Q: The site on this target puts a greasy aromatic surface right beside positively charged lysines, with polar side chains around the edge. One antibody has to bury the first, balance the second and still suit the third. The sequences at issue are these, numbered straight along each chain.
Target, a YcfA family protein from the Patescibacteria group: MPKLTQLKPREIEKILSNNGFVVNVSKSSHKQYFNPKTKAHTTVSFHSKAIPVGTLRSIIRQSQLNSDLFRR
Starting antibody, heavy and light variable domains: VH: EVQLVESGAEVKKPGSSVKVSCKASGGTLEGYVFSWVRQAPGQGLEWMGGIVPGFNYINYAQKFQGRVTITADRSTSTVYMELSGLRSEDTAVYYCARQRLSTGGELDGLWGRGTLVTVSS VL: QSVLTQPPSASGTPGQRVTISCSGSSSNIGNNYVYWYQQLPGTAPKLLIYRNNNRPSGVPDRFSGSKSGTSASLAISGLRSEDEADYYCATYDDSSRADVFGGGTKLTVL

The two are predicted to dock like this:
Amino acid sequence: MPKLTQLKPREIEKILSNNGFVVNVSKSSHKQYFNPKTKAHTTVSFHSKAIPVGTLRSIIRQSQLNSDLFRR
Amino acid sequence: EVQLVESGAEVKKPGSSVKVSCKASGGTLEGYVFSWVRQAPGQGLEWMGGIVPGFNYINYAQKFQGRVTITADRSTSTVYMELSGLRSEDTAVYYCARQRLSTGGELDGLWGRGTLVTVSS
Amino acid sequence: QSVLTQPPSASGTPGQRVTISCSGSSSNIGNNYVYWYQQLPGTAPKLLIYRNNNRPSGVPDRFSGSKSGTSASLAISGLRSEDEADYYCATYDDSSRADVFGGGTKLTVL
């Protein structure tokens, strides 16, 4: 089983959108995502080129998605 | 303490429209899903649609598509539901309910007291 | 008729345990969280269980939820006369892309 590693914000966005999340379109570098099925809500910062594993774990927990979706 | 304050009861003629309001008194619309749920006399709960004002996201039950319009006014912390082409079977109590967008914590399931809409000829 | 099937009625005596079922499909209960609502006579519904088996603050621990496959269950232990109410399950239905309620169960405490 590959371990969680840091991901780029766009990689996280793709996983979220493929799993039912919609994005709040804004000019902010912090994009908000909402899942109409689960009412889950998470935020992804596009300030950095990579999201560290600790922040990624928080995003995964808030998304209520299986962490396997975020493994390479 | 936040309350969902709905507008008062209405009596409407068939073919007309009704617009029910739901004010989040003491709170904000941000970070919540607001739903409209109706209940005809002696019947069960029926989901009509919902809105997430912070995302400009609106979803309607197929049964009401084309007759229902849900809107929000952030400046007054108020959500609205308008139902057109009223029929006698639209006689019901209309509830607004909110649910916090979850980041993994406890959800609140706050409901208004309901608005009776009576459609009579 | 709802895509979520509940028995129209249930009954129990004080102190007993009662369960209320909610049957659906893979497109709703199978894939999505289940919520339970209590509606006391003449009142608005109240959230009882969220995300299958969690209780909001203020809901006694004698109320519990569970889910297996395409079915969910609400259990009420230590039944009390004040539990006499209508109970509704709810979930998101993938097929209609909408929230849906079960038909409701009237619980009578004998």
How does the starting antibody divide the work?

A: In the modelled complex, the heavy chain takes the greasy part. Its F55 reaches across target residues V22, V23, N24, Q32, Y33, F34 and H41, while V33, V52, Y57 and L101 also touch F34. The light chain takes the charged part: D94 pairs with target K37 and D99 with target K39, and Y92 lies against P36 and K37. The structures and the binding outcomes discussed here are all computed; no measured affinity supports them.

Q: Before I put heavy-chain F55D + light-chain D94S on the order sheet, tell me: does it hurt binding to the target?

A: Yes, predicted binding suffers badly, and the starting antibody remains the current lead. Heavy-chain F55 has the widest set of contacts in the interface, and light-chain D94 has a salt bridge to target K37. With both replaced, the model no longer places either residue reliably. A small charged side chain is probably a poor substitute for a large aromatic one on this greasy surface, but the pair can't show how much each loss costs.

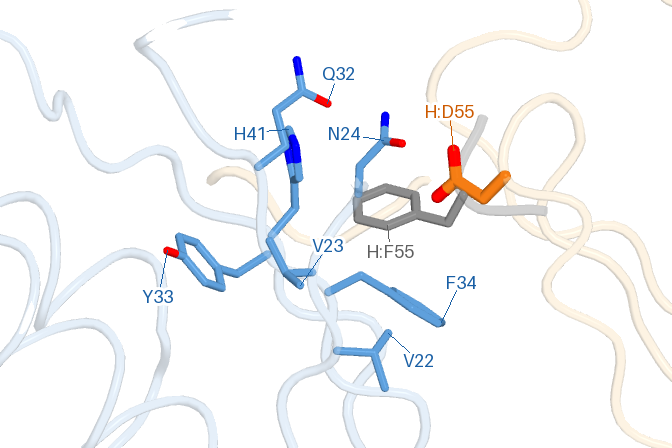
Heavy-chain F55D, with the old side chain in gray and the new one in orange, laid onto the earlier design's pose near target residues V22, V23, N24, Q32, Y33, F34 and H41 in blue. The close-ups each come from a single predicted structure, whose polar contacts are dashed; some don't hold up in repeat predictions, and the text doesn't count them.

Q: If you have time, could you check for me whether light-chain Y92S + D99N gives the target a stronger partner than the current lead?

A: No, a weaker one is predicted, so the lead is unchanged. Light-chain Y92 starts out against target P36 and K37, and D99 forms a salt bridge with target K39. Neither new residue settles into a dependable position. The mutant gives up an aromatic ring and a negative charge together, which plausibly explains the drop without saying which matters more.

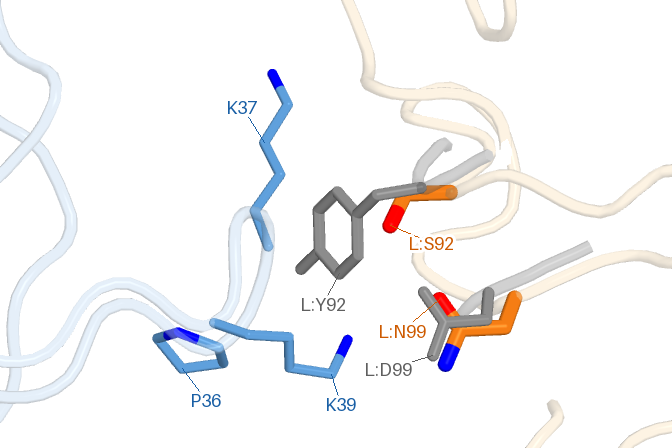
Light-chain Y92S + D99N beside target residues P36, K37 and K39.

Q: Does light-chain Y33H make this binder stickier to the target?

A: No, it is predicted to be about equally sticky, and the lead stays put. Y33 touches target T38 and Q64 and hydrogen-bonds to Q64. H33 keeps that hydrogen bond but loses the packing, and neighboring light-chain N32 loses its hydrogen bond to target K37. The retained bond may be enough here, since histidine is also a polar ring.

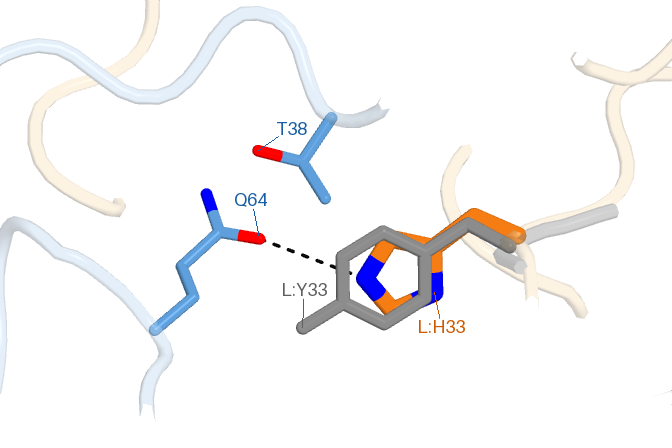
Light-chain Y33H beside target residues T38 and Q64.

Q: Would light-chain Y92F help or hurt the interaction with the target?

A: Neither, really, by the model's estimate; the lead is kept. F92 rests against target P36 and K37 just as Y92 does. The replacement removes only a hydroxyl group, so the aromatic ring is probably what counts at this position.

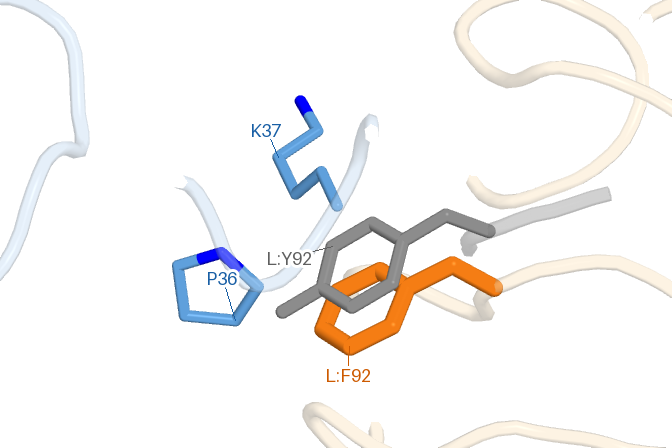
Light-chain Y92F beside target residues P36 and K37.

Q: Before I put heavy-chain S102Q on the order sheet, tell me: does it hurt binding to the target?

A: No, it's expected to be essentially neutral, and the starting antibody is still the lead. At position 102 the heavy chain's backbone hydrogen-bonds with the backbone of target K39 and H41, and both links survive. Q102's longer polar side chain adds no recorded contact, which fits the flat result.

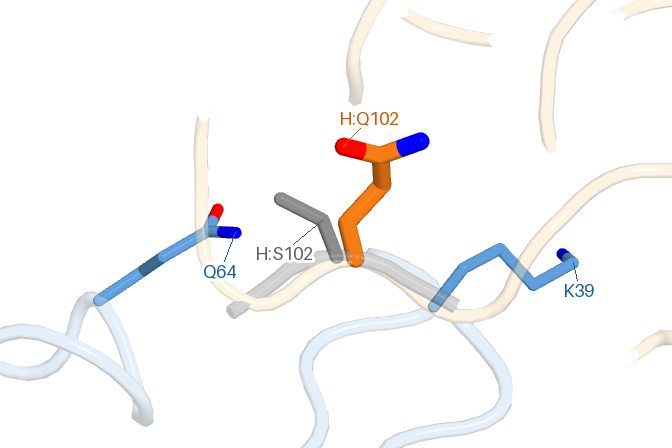
Heavy-chain S102Q beside target residues K39 and Q64.

Q: Would heavy-chain G54N help or hurt the interaction with the target?

A: Help, according to the prediction, so this mutant becomes the current lead. Yet the listed contact is the same before and after: the backbone at position 54 hydrogen-bonds to target N24. The new side chain has no contact of its own to credit, so the contacts leave the gain unexplained.

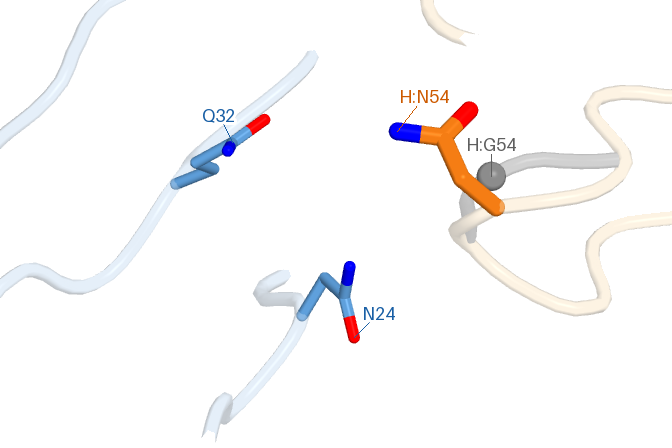
Heavy-chain G54N beside target residues N24 and Q32.

Q: If you have time, could you check for me whether heavy-chain V52I + N54D + T103S, built on that lead, gives the target a stronger partner?

A: No, a weaker one is predicted, and the G54N mutant remains the lead. I52 still lies against target F34. D54 loses the backbone hydrogen bond to target N24 and only grazes it. S103 trades T103's packing on target H41 for a side-chain hydrogen bond to that residue's backbone, while still touching Q62. Heavy-chain L101 also loses contact with target K39. The weakened hold on N24 is a plausible cause, but three replacements arrive together and none can be blamed alone.

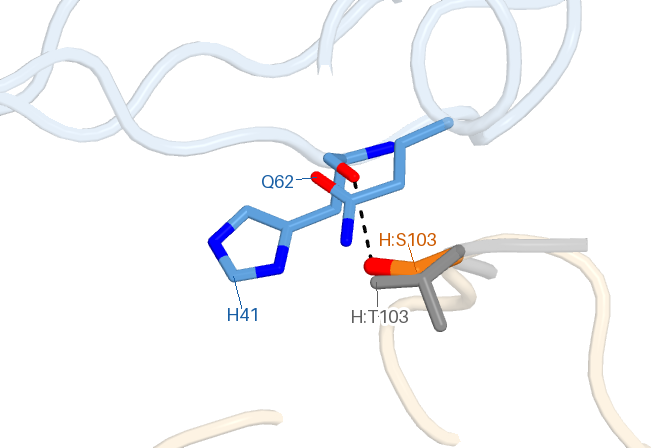
Heavy-chain T103S beside target residues H41 and Q62.

Q: Does heavy-chain Q99E make this binder stickier to the target?

A: No, less sticky, the model predicts, so the lead holds. This may surprise a reader who expects any acid near a lysine to help. Q99 only brushes target K39, and E99 does the same without forming a salt bridge. The contacts don't explain why the mutant ranks lower; they show only that the added charge finds no firm partner.

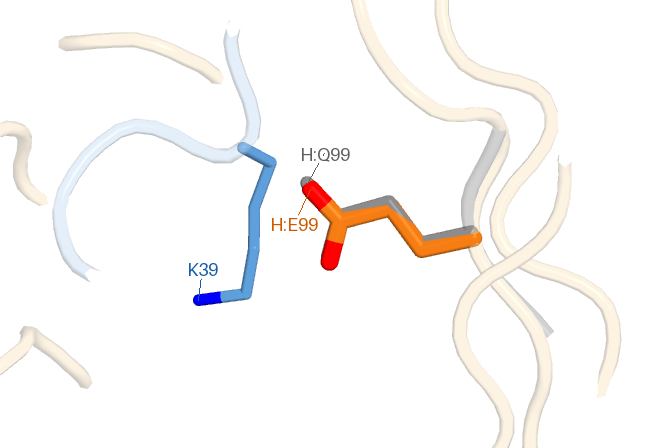
Heavy-chain Q99E beside target residue K39.

Q: Would heavy-chain L101D help or hurt the interaction with the target?

A: Hurt, and severely, in the prediction; the lead is unchanged. L101 packs against target F34, K39 and H41, whereas D101 has no reliable modelled placement. This is a single replacement, so the loss belongs to this position. Most likely, a small charged group can't replace leucine's greasy contact with F34.

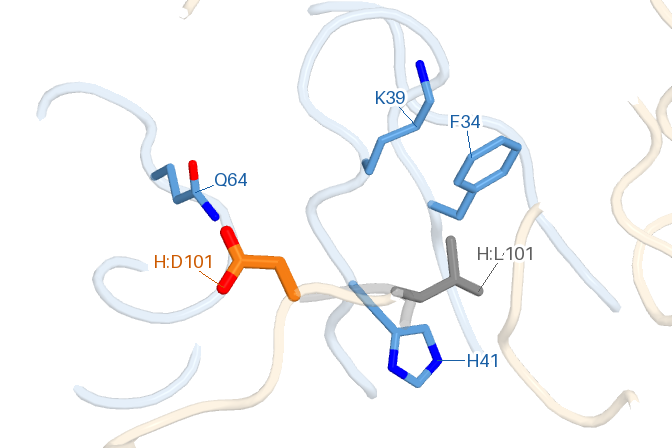
Heavy-chain L101D, laid onto the earlier design's pose, near target residues F34, K39, H41 and Q64.

Q: Before I put heavy-chain F55R on the order sheet, tell me: does it hurt binding to the target?

A: Yes, predicted binding suffers heavily, and the G54N mutant is still the lead. F55 covers target V23, N24, Q32, Y33, F34 and H41; R55 can't be placed with confidence. Arginine is long, so size alone doesn't rescue the position. Its positive charge is probably unwelcome where an uncharged aromatic ring had been.

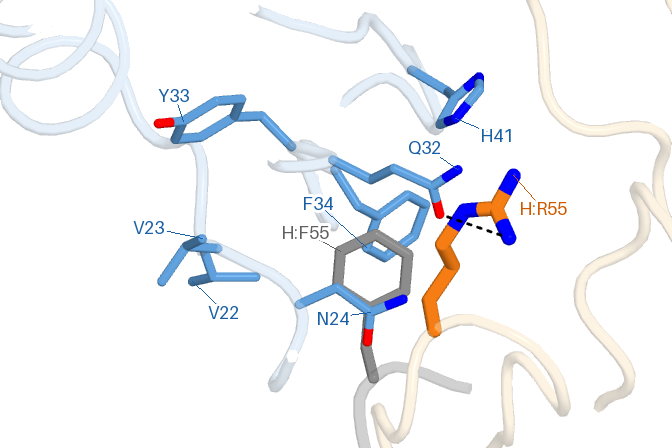
Heavy-chain F55R near target residues V22, V23, N24, Q32, Y33, F34 and H41.

Q: If you have time, could you check for me whether heavy-chain S102D + light-chain Y33R gives the target a stronger partner than the current lead?

A: Yes, a much stronger partner is predicted, and this mutant takes over as lead. Heavy-chain D102 keeps the backbone links to target K39 and H41 and adds hydrogen bonds to Q64 from both its backbone and its side chain. Light-chain R33 keeps Y33's hydrogen bond to Q64, but its packing moves from T38 to Q64. Light-chain N32 gains contact with target K37, while heavy-chain V33 and L101 lose theirs with K39. The new bonds to Q64 are a likely source of the gain, though the pair doesn't separate the two replacements.

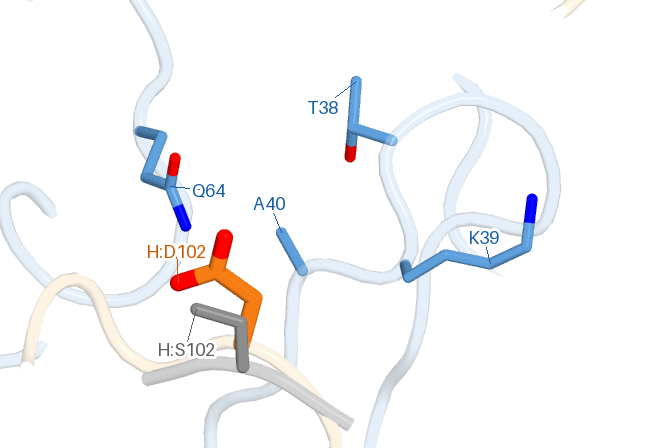
Heavy-chain S102D beside target residues T38, K39, A40 and Q64.

Q: Does heavy-chain G31N + R100K + light-chain D99E make this binder stickier to the target?

A: Yes, stickier, by prediction, and it becomes the new lead. Heavy-chain N31 hydrogen-bonds to target Q32 and packs on H41, where G31 had no steady contact. K100 touches the target no more than R100 did. Light-chain E99 preserves the salt bridge to target K39, and heavy-chain V33 regains its contact with K39. N31's polar side chain offers the clearest new contact, but the three replacements are untested separately.

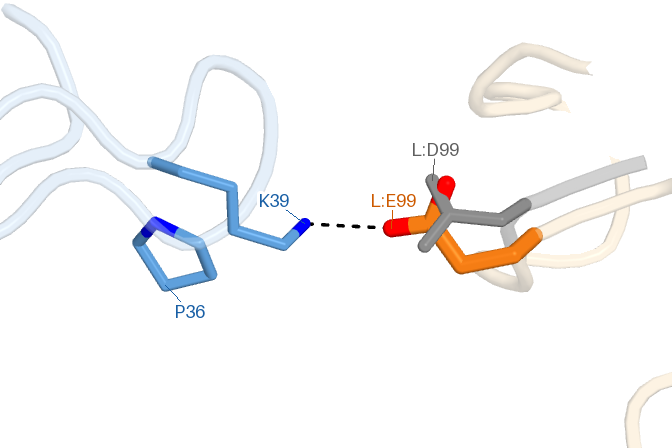
Light-chain D99E beside target residues P36 and K39.

Q: Would heavy-chain Y57M help or hurt the interaction with the target?

A: Hurt, the model says, so the lead stays. M57 still packs on target F34 and P36. Nearby, N31 gives up its hydrogen bond to target Q32 while N54 gains one, and V33 picks up contact with F34. With contacts so evenly traded, the loss of an aromatic ring is a reasonable but unproven explanation.

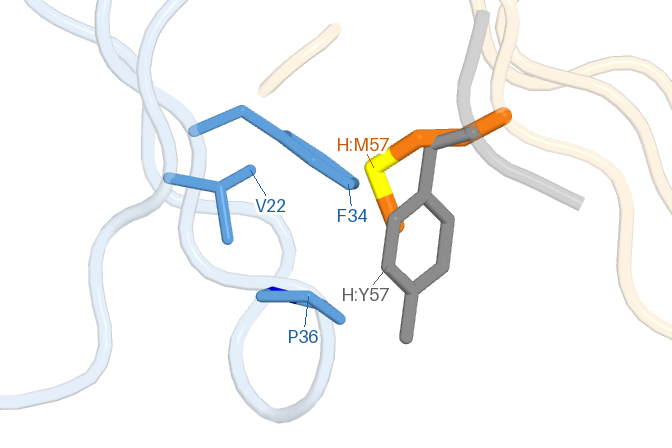
Heavy-chain Y57M beside target residues V22, F34 and P36.

Q: Before I put heavy-chain G109A + light-chain R33Y on the order sheet, tell me: does it hurt binding to the target?

A: No, it's predicted to be essentially neutral, and the lead is kept. G109 and A109 both lack steady target contact. Light-chain Y33 restores the starting residue, keeping the hydrogen bond to target Q64 and packing on both T38 and Q64. Either side chain seems able to serve this polar spot.

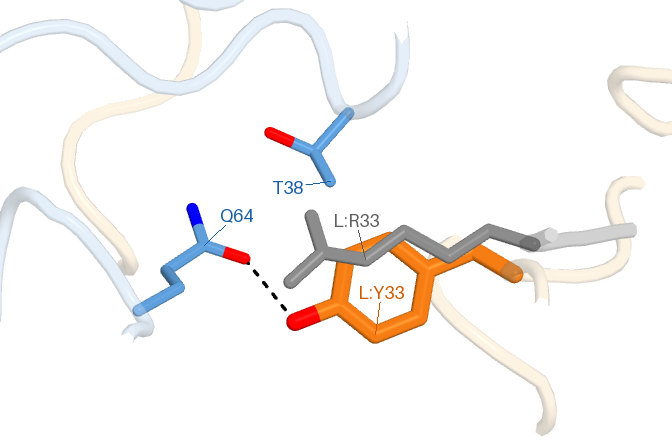
Light-chain R33Y beside target residues T38 and Q64, as paired with heavy-chain G109A.

Q: If you have time, could you check for me whether heavy-chain L107I + G109A + light-chain R33Y gives the target a stronger partner than the current lead?

A: No, an equivalent one is predicted, so nothing is carried forward. Heavy-chain positions 107 and 109 have no steady target contact before or after, and L107I merely swaps one greasy residue for another of the same size. Light-chain Y33 again keeps its bond to target Q64.

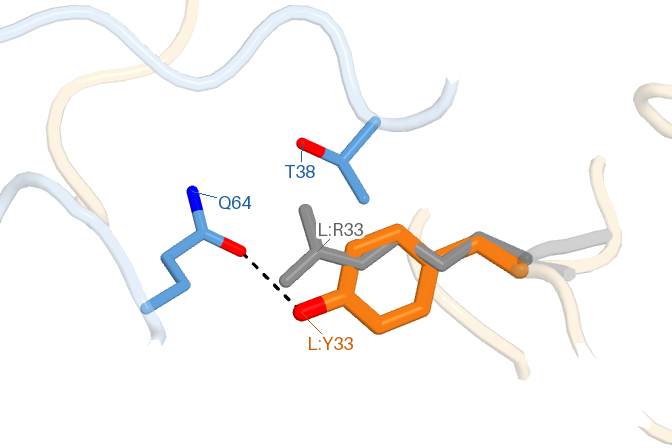
Light-chain R33Y beside target residues T38 and Q64, as combined with heavy-chain L107I and G109A.

Q: Does heavy-chain G109A, by itself, make this binder stickier to the target?

A: No, about equally sticky in the prediction, and the lead is unchanged. The added methyl group meets no target residue, which fits the flat result. It also makes the earlier G109A + R33Y mutant easier to read: with G109A neutral alone, light-chain R33 appears to offer little over Y33 in this lead.

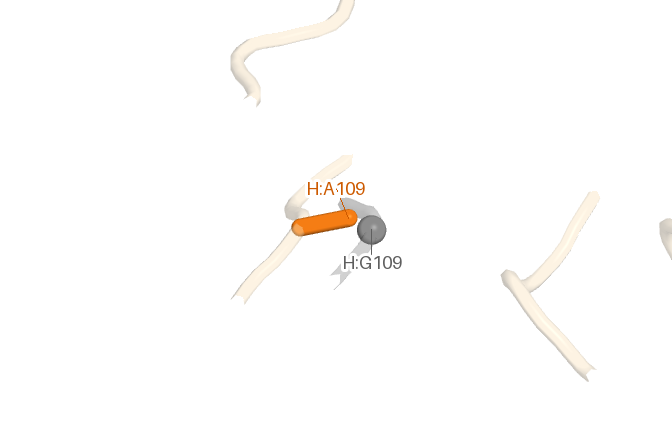
Heavy-chain G109A, with no target residue close enough to be drawn.

Q: Would light-chain A98G help or hurt the interaction with the target?

A: Neither, really, as far as the model can tell; the lead is kept. Neither A98 nor G98 has steady contact with the target, so removing one methyl group leaves the listed interface as it was.

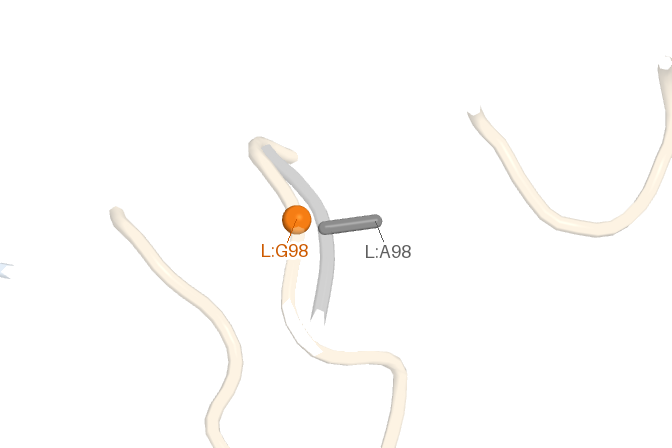
Light-chain A98G, with no target residue close enough to be drawn.

Q: Which design finishes as the overall best?

A: The mutant that brought in heavy-chain G31N + R100K + light-chain D99E, which also carries heavy-chain G54N + S102D and light-chain Y33R. It is predicted to bind far better than the starting antibody.
Final antibody, heavy and light variable domains: VH: EVQLVESGAEVKKPGSSVKVSCKASGGTLENYVFSWVRQAPGQGLEWMGGIVPNFNYINYAQKFQGRVTITADRSTSTVYMELSGLRSEDTAVYYCARQKLDTGGELDGLWGRGTLVTVSS VL: QSVLTQPPSASGTPGQRVTISCSGSSSNIGNNRVYWYQQLPGTAPKLLIYRNNNRPSGVPDRFSGSKSGTSASLAISGLRSEDEADYYCATYDDSSRAEVFGGGTKLTVL

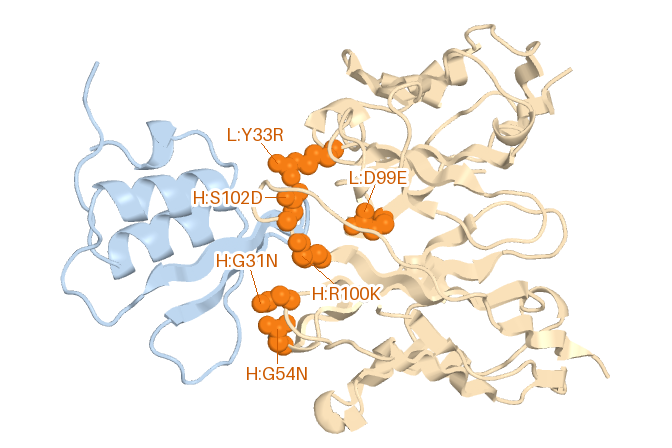
The whole final complex, with the target in pale blue, the binder in pale orange and the side chains that differ from the start as orange spheres.

Q: What, then, does this target want from a binder?

A: The predictions favor a greasy heavy-chain core over target F34. Position 55 wants a large aromatic side chain and position 101 a greasy one; charge at either goes with a severe predicted loss. Y57 is better kept than changed to methionine.

Around that core, the predictions favor acids that meet a definite partner. Light-chain D or E at position 99 can pair with target K39, and D94 with K37, although neither position's loss is tested alone. Q99E on the heavy chain warns against adding charge merely because a lysine is near. Light-chain position 92 favors an aromatic ring, with Y and F equivalent.

At the polar edge, heavy-chain D102 is the most promising route to target Q64: S and Q rank alike there, and D arrives with the largest gain, though alongside Y33R. Light-chain position 33 accepts Y, H or R, all of which keep a bond to Q64. Heavy-chain N54 is favored over G for reasons the contacts don't reveal, and N31 is promising but not isolated. Small changes at heavy-chain 109 and light-chain 98, away from the target, are predicted to gain nothing.